# Designing a minibinder against a DUF4136 protein

The target was a DUF4136 domain-containing protein from Flavobacteriaceae.

Target sequence: MKKTLLILFILVANIGCGQEISKTQLESDFLEYSNLISKREYKKAVDYMPTDFWNVYEKNEFLTGMERIGKQMDSISIDNLKIVKISETIESKNKKFRIITYSSDLEFDSSNIPERVIEKYKSQFGLENVKVDTINKLIEIKNNSQMASVYDENLNKWKYLEFNSQIITKVYGIETQAELKKYVR

Starting minibinder: RRDLAEKFKELLKDFSAKELVVIFRNFPPGIFRILIVALEDEIDDDKDDEFSERARKFLRKYRRFE

Predicted starting complex, target first:
């Protein structure tokens, strides 16, 4: 009787932890992936990407490109990364997806940026999302974007890929792209 | 500090336009948009040099994948 109650308590605790870990894992791993990208730690970041992506694109070439571009752009800082919303689970071709809408703050030196280019940033990102600090010579931009998360059944983990219609089509097919696009607005 | 057009010119030496589009689409999109605006501002449509032609080719491929 008491041993049976203890075993049941352990099982119930594990079930509750499993559910919270799965939901928390989606959010915490997204934030960790995004943090690794922001810190330009691409070798670690690629472990958070779906293996399906590597069936289409060569990993070492991708990493080399990311490291090269990231080094050239090290003067742009990424901060205040926030999840705005997460879609319901989207099922397509026996795979599970969720669309994550997120925001981030970008900051870079404005000393050599002409006013015409600043006006282009205001037009591209929205007037209210671009702040110019003339005293400190900085531009601050608020950006919004979408990530596709894909559930990996073998690892029991969500993996992450920036949403792009052409890349999603190439990796997952046109039907999956069309389904996911309904949640990218 | 080197300007963004010169940095982009170096990337075009090592990567095809197709490879750069894939990498840029998986790079944080805010940083990518900053680069695109800077590149578009540096390109003179009247110039026929090799850099300007490759940069225009890249932008055409990039816009197709938007």
């Amino acid at each position: 009787m008491k041993k049976t109650l203890l075993i049941l308590f352990i099982l119930v605790a594990n079930i509750g932890c499993g559910q919270e870990i799965s939901k928390t894992q989606l959010e915490s791993d997204f934030l960790e992936y995004s943090n690794l990208i922001s810190k330009r730690e691409y070798k670690k970041a690629v472990d958070y990407m779906p293996t399906d992506f590597w069936n289409v694109y060569e990993k070492n070439e991708f990493l080399t490109g990311m490291e090269r571009i990231g080094k050239q752009m090290d003067s742009i800082s990424i901060d205040n990364l926030k999840i705005v919303k997460i879609s319901e689970t989207i099922e397509s071709k026996n795979k599970k997806f969720r669309i994550i809408t997120y925001s981030s703050d970008l900051e870079f030196d404005s000393s050599n940026i002409p006013e015409r280019v600043i006006e282009k940033y205001k037009s591209q990102f929205g007037l209210e999302n671009v702040k110019v600090d003339t005293i400190n010579k900085l531009i601050e931009i608020k950006n919004n974007s979408q990530m596709a998360s894909v559930y990996d059944e073998n690892l029991n983990k969500w993996k992450y890929l920036e949403f792009n219609s052409q890349i999603i089509t190439k990796v997952y097919g046109i039907e999956t792209q069309a389904e996911l696009k309904k949640y990218v607005r | 500090r080197r300007d963004l057009a010169e940095k982009f010119k170096e990337l075009l030496k090592d990567f095809s336009a197709k490879e750069l589009v894939v990498i840029f689409r998986n790079f944080p999109p805010g940083i990518f948009r900053i680069l695109i605006v800077a590149l578009e501002d540096e390109i003179d449509d009247d110039k026929d040099d090799e850099f300007s032609e490759r940069a225009r080719k890249f932008l055409r491929k990039y816009r197709r994948f938007e």

All structures and binding outcomes here were predicted from models of the complex, not measured.

## Where helices 2 and 3 meet the target

The first variant combined Leu11Arg, Val22Ile, Gly30Arg and Phe65Ile, and was predicted to bind worse than the starting design. It could not be placed reliably on the target, so its contacts are unknown. Binder Gly30 had sat in helix 3 near target Leu106, Phe125 and Asn143, where arginine may have been too bulky, though any of the mutations could have contributed.

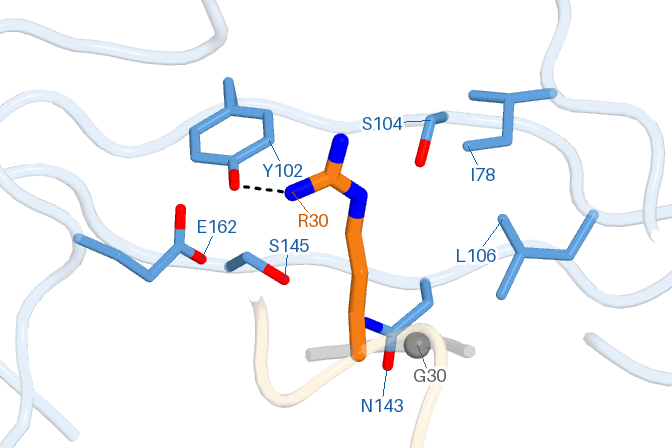
Gly30Arg near target Leu106, Asn143 and Glu162, with the old residue in gray, the new one in orange and target residues in blue. These views use one predicted model apiece and draw its polar contacts as dashes; the text follows the consensus of the predictions, so the two can differ.

Ile31Thr left predicted binding unchanged. The smaller, more polar threonine kept this helix 3 position against target Met73, Ile76 and Ile78, and also met Leu106. Its methyl group may have been enough for this nonpolar patch.

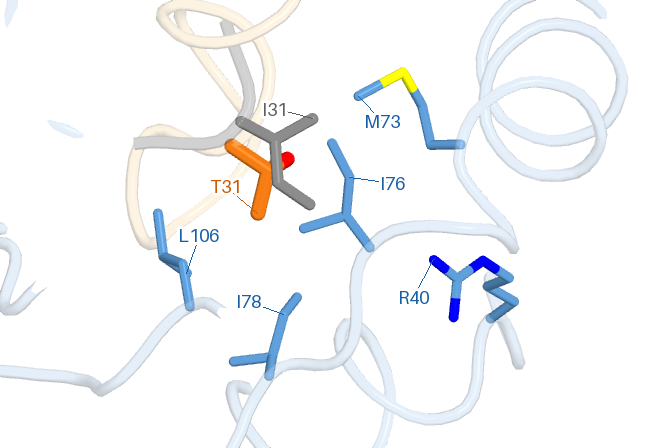
Ile31Thr beside target Met73, Ile76, Ile78 and Leu106.

Asn26Met with Val37Leu also made little predicted difference. In helix 2, methionine extended beyond target Phe53 and Phe62 to Leu161, Glu162 and Ile167, while the helix 3 leucine added target Gln124. Binder Lys7 and Arg33 lost hydrogen bonds, perhaps offsetting the extra packing.

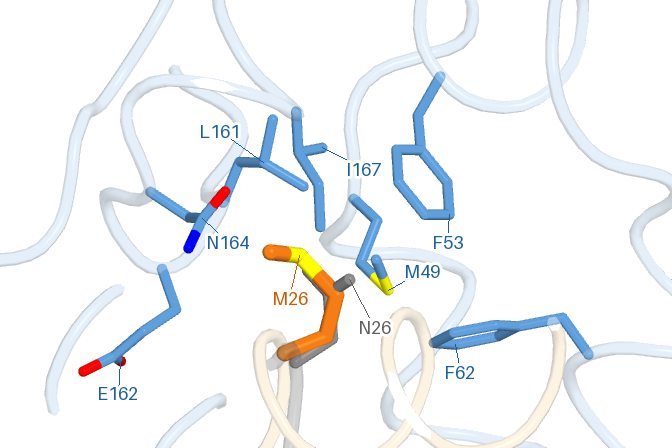
Asn26Met among target Phe53, Phe62, Leu161, Glu162 and Ile167.

With Ile31Leu and Arg64Leu, predicted binding again held level. Binder Leu31 retained target Met73 and Ile76 but lost Ile78, and binder position 64 gave up only a glancing contact with target Gln166. The starting design remained the current lead.

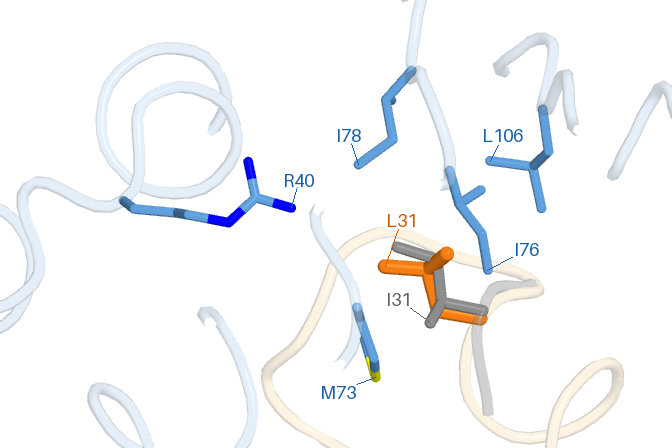
Ile31Leu beside target Met73, Ile76 and Ile78.

Pro28Asn greatly improved predicted binding. In the loop between helices 2 and 3, proline had rested on target Ile37 and Ile78, whereas asparagine only grazed Ile78 and Leu106, so local packing did not explain the gain.

Replacing the rigid proline may have let the helices settle differently: binder Val22 gained target Phe53 and Ile167, and binder Ile23 gained target Phe62, although some other contacts disappeared. This variant became the current lead.

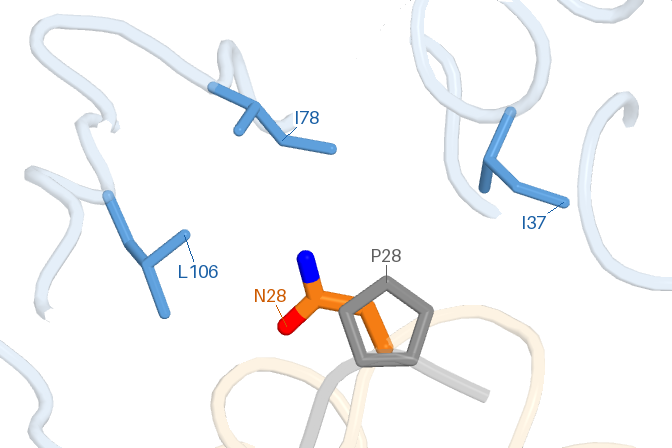
Pro28Asn near target Ile37, Ile78 and Leu106.

## The flanks of the interface

Adding Ala38Leu and Phe65Met improved predicted binding. In helix 3, alanine had hardly reached target Tyr121, but the longer leucine found a nonpolar partner in target Ile113. Methionine in helix 4 preserved the packing against target Gln166. The new leucine contact was a plausible source of the gain, though neither mutation was tested alone. Both were carried forward.

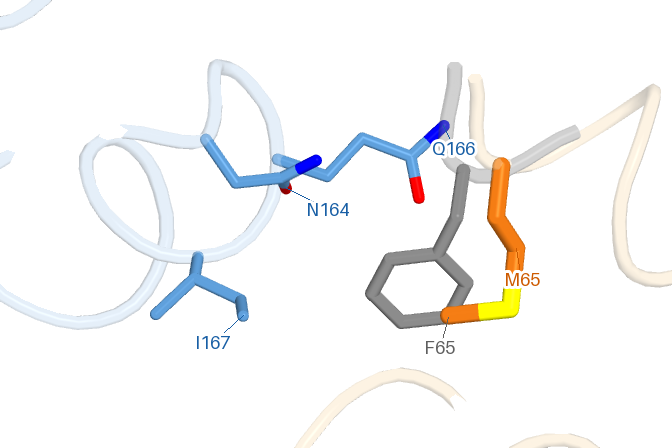
Phe65Met beside target Asn164, Gln166 and Ile167.

A variant with Phe15Asp, Ile23Val, Val37Lys and Glu66Ala was predicted to bind far worse than the current lead. Aspartate abandoned the surface that binder Phe15 had covered at target Gly65 and Arg68. In helix 2, Val23 shifted from target Gly65 and Ile69 toward Phe53 and Trp54.

Binder Lys37 lost contact with target Lys120, possibly through charge repulsion, while binder Ala66 merely brushed target Gln124. Lost nonpolar packing was a likely cost.

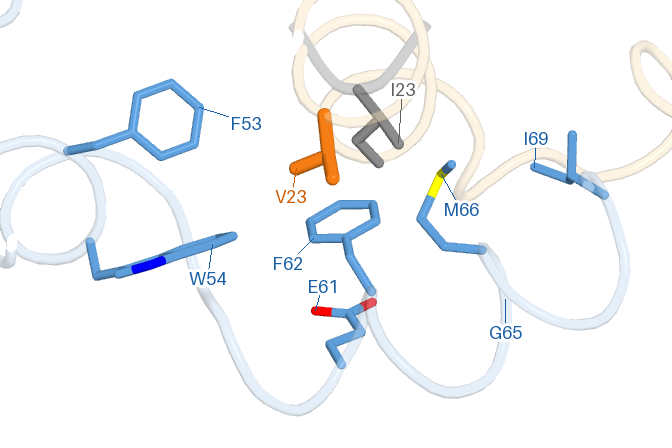
Ile23Val among target Phe53, Trp54, Phe62, Gly65, Met66 and Ile69.

Leu4Phe and Lys7Asn, both in helix 1, sharply reduced predicted binding. Leucine had nestled against target Ile76 and Phe108, but phenylalanine only skimmed Met73. Asparagine still hydrogen-bonded to target Gln72 but, being neutral, could not keep lysine's salt bridge to target Asp74. Together the changes appeared to loosen this helix's hold.

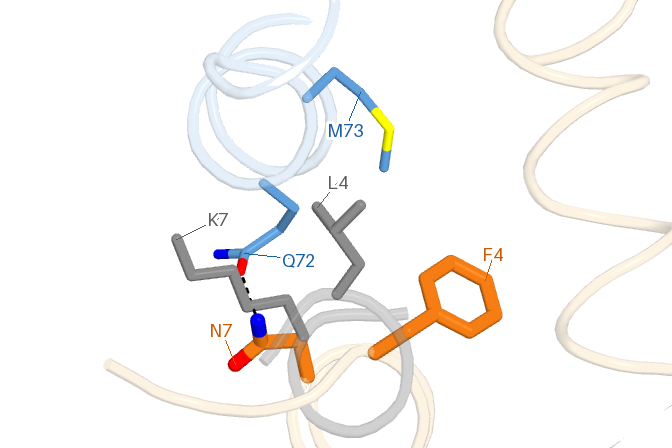
Leu4Phe and Lys7Asn near target Gln72 and Met73, with the old binder overlaid on the new pose.

## Polar contacts and neighboring packing

Predicted binding was unchanged by Lys7Arg, Asn26Gln, Arg33Ile and Phe51Tyr. Arginine maintained the salt bridge to target Asp74, and glutamine kept asparagine's hydrogen bond to the backbone of target Glu162. Binder Ile33 still lay against target Phe125, and binder position 51 stayed clear of the target. Preserving the main interactions probably explained the tolerance.

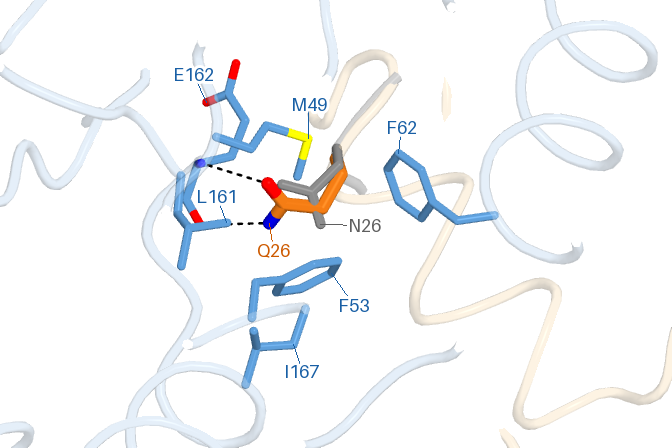
Asn26Gln near target Phe62, Leu161 and Glu162.

Pairing Lys7Arg with Gly30Ala reduced predicted binding. Arginine again engaged target Gln72 and Asp74. Alanine's methyl group pressed against target Asn143, and binder Asn26 lost its hydrogen bond to target Glu162. Since Lys7Arg had just been tolerated in another combination, crowding at binder position 30 seemed the likelier cause.

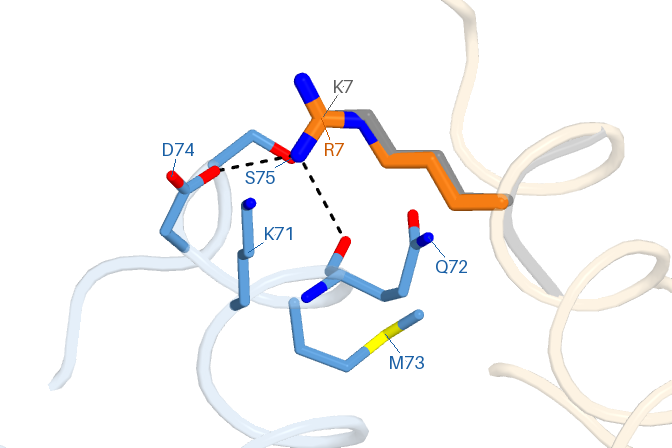
Lys7Arg beside target Gln72, Met73 and Asp74.

The combination of Phe24Val, Asn26Val, Arg33Ile and Met65Asn was predicted to bind worse. In helix 2, valine was apparently too short to replace the Phe24 ring against target Ile69 and Met73. Binder Val26 found more nonpolar neighbors but lost the hydrogen bond to target Glu162. Binder Ile33 and Asn65 kept their respective partners, target Phe125 and Gln166, which put more suspicion on the valines.

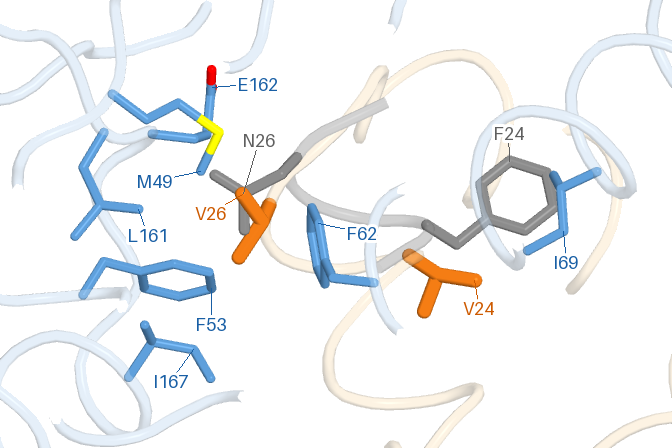
Asn26Val and Phe24Val near target Phe53, Phe62, Ile69, Leu161 and Ile167.

Leu11Ile, Leu20Asp, Val37Gln and Asp41Asn together lowered predicted binding. Binder Ile11 traded target Arg68 for Met73, and the charged Asp20 lost leucine's contact with target Ile69. In helix 3, neutralizing Asp41 removed salt bridges to target Arg116 and Lys120. New hydrogen bonds from binder Asn41 to target Arg116, and from binder Gln37 to target Gln124, apparently did not compensate.

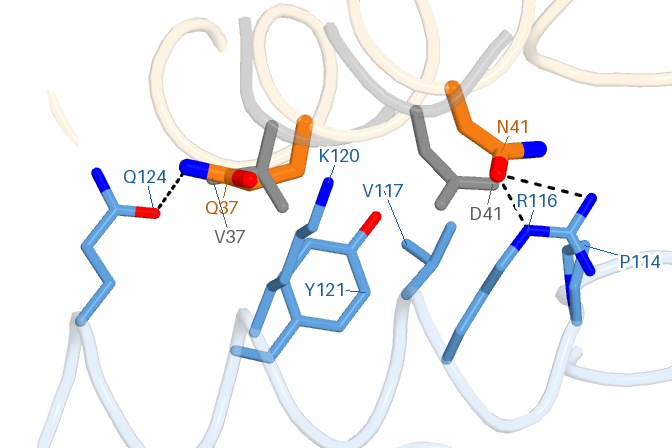
Val37Gln and Asp41Asn near target Arg116, Val117, Lys120, Tyr121 and Gln124.

Arg33Lys alone had no appreciable effect on predicted binding. Both side chains lay against target Phe125, suggesting that the carbon portion mattered more here than the particular charged tip. The mutation was not kept at this stage.

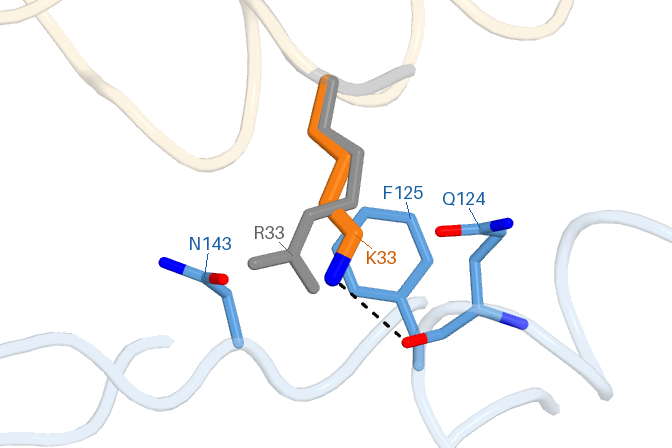
Arg33Lys beside target Gln124, Phe125 and Asn143.

## The rim and the outer ends of the helices

A variant carrying Asp14Glu, Arg25Asn, Arg33Lys and Lys47Pro was predicted to bind better and became the current lead. Glutamate in helix 1 retained the salt bridge to target Arg68. Binder Asn25 made only light contact around target Asn164, where arginine had packed, and the loop residue Pro47 stayed off the interface.

New salt bridges joined binder Glu10 to target Arg68 and binder Asp44 to target Lys120, and these may have supplied the gain. Arg33Lys had been neutral alone, but the other mutations' contributions could not be separated.

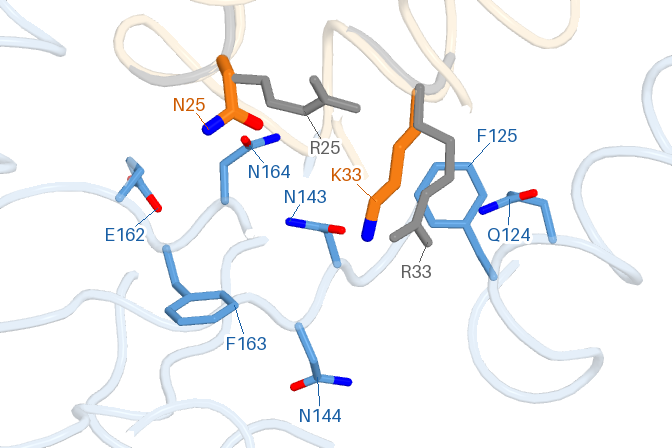
Arg33Lys and Arg25Asn near target Phe125, Glu162, Phe163 and Asn164.

Predicted binding fell steeply with Arg1Thr, Asn25Arg, Leu35Lys and Arg64Tyr. Threonine removed the binder's N-terminal salt bridge to target Asp109, and nearby binder Leu4 lost target Ile76 and Phe108. In helix 3, Lys35 placed a charge beside the nonpolar target Met73, which may also have been costly. Binder Arg25 packed against target Asn164 and Ile167, while binder Tyr64 made no lasting contact.

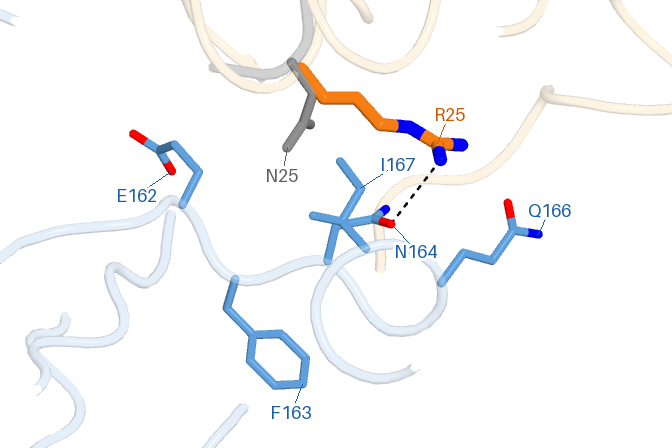
Asn25Arg beside target Asn164, Gln166 and Ile167.

Leu4Phe, Leu38Gln, Asp44Gly and Arg64Lys gave a variant predicted to bind worse. This time binder Phe4 kept target Ile76 and Phe108, and binder position 64 remained peripheral. The clearer losses lay in helix 3: glutamine exchanged packing on target Ile113 for a hydrogen bond to Tyr121, and glycine removed the salt bridge to target Lys120. Glycine may also have destabilized the helix.

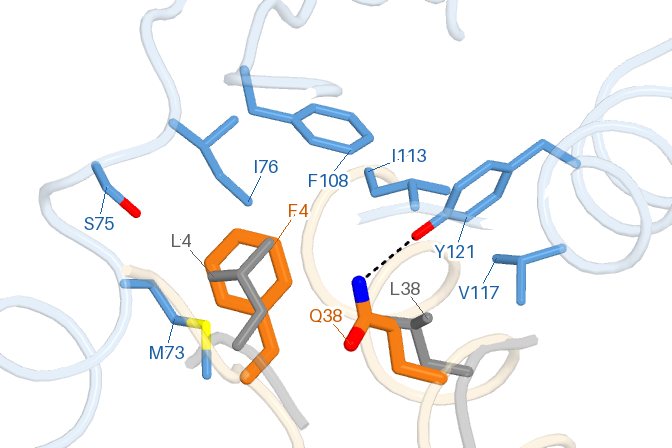
Leu4Phe and Leu38Gln near target Ile76, Phe108, Ile113 and Tyr121.

Lys7Arg with Asp45His left predicted binding about the same. Arginine formed a salt bridge to target Asp74 that was absent from the current lead, and histidine in helix 3 hydrogen-bonded to target Arg116, which aspartate had scarcely reached. These added contacts brought no evident benefit, and neither mutation was kept.

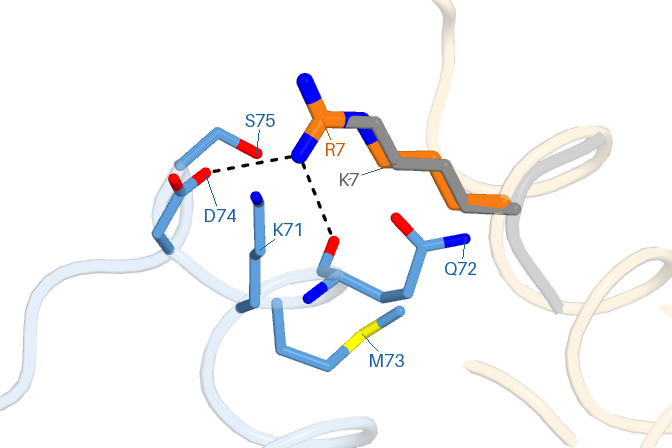
Lys7Arg near target Gln72, Met73 and Asp74.

## The complete interface

The best design carried Asp14Glu, Arg25Asn, Pro28Asn, Arg33Lys, Ala38Leu, Lys47Pro and Phe65Met. It was predicted to bind far better than the starting design, with a confidently modeled interface.

Final minibinder: RRDLAEKFKELLKEFSAKELVVIFNNFNPGIFKILIVLLEDEIDDDPDDEFSERARKFLRKYRRME

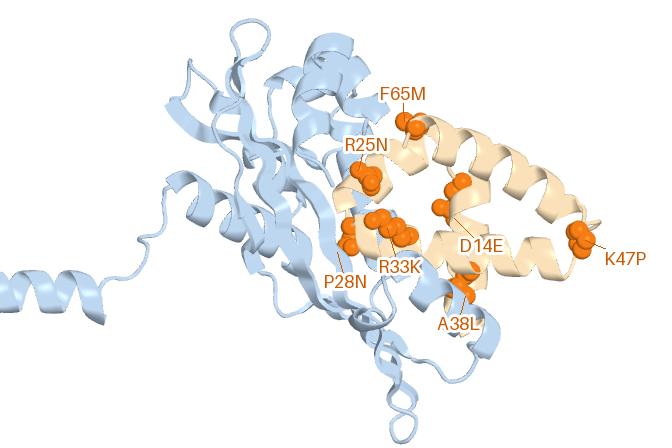
The final complex, with the target in pale blue, the binder in pale orange and side chains that differ from the start as orange spheres.

## What this target wants from a binder

The predictions favored broad nonpolar coverage. Binder Leu11, Phe15, Leu20, Val22, Ile23, Phe24 and Phe27 covered the target surface running from Phe53 to Met73. Binder Leu4, Ile31, Ile34, Leu35 and Leu38 covered the neighboring surface, including target Met73, Ile76, Leu106, Phe108 and Ile113. Several of these positions were never varied, so their importance was inferred from contacts alone.

Around that core, the models favored complementary charges: acidic binder residues at 10 and 14 for target Arg68, acidic residues at 41 and 44 for target Arg116 and Lys120, and arginine at binder position 1 for target Asp109. Binder position 7 accepted lysine or arginine, and positions 26, 31 and 33 tolerated several side chains.

The clearest single preference was asparagine over proline at binder position 28, with glycine the safest choice at 30. The predictions argued against putting charges on the nonpolar face, shrinking binder Phe24, enlarging binder Leu4 or removing the acids on helix 3, although those warnings all came from combined mutations. Extra contacts alone did not reliably improve predicted binding.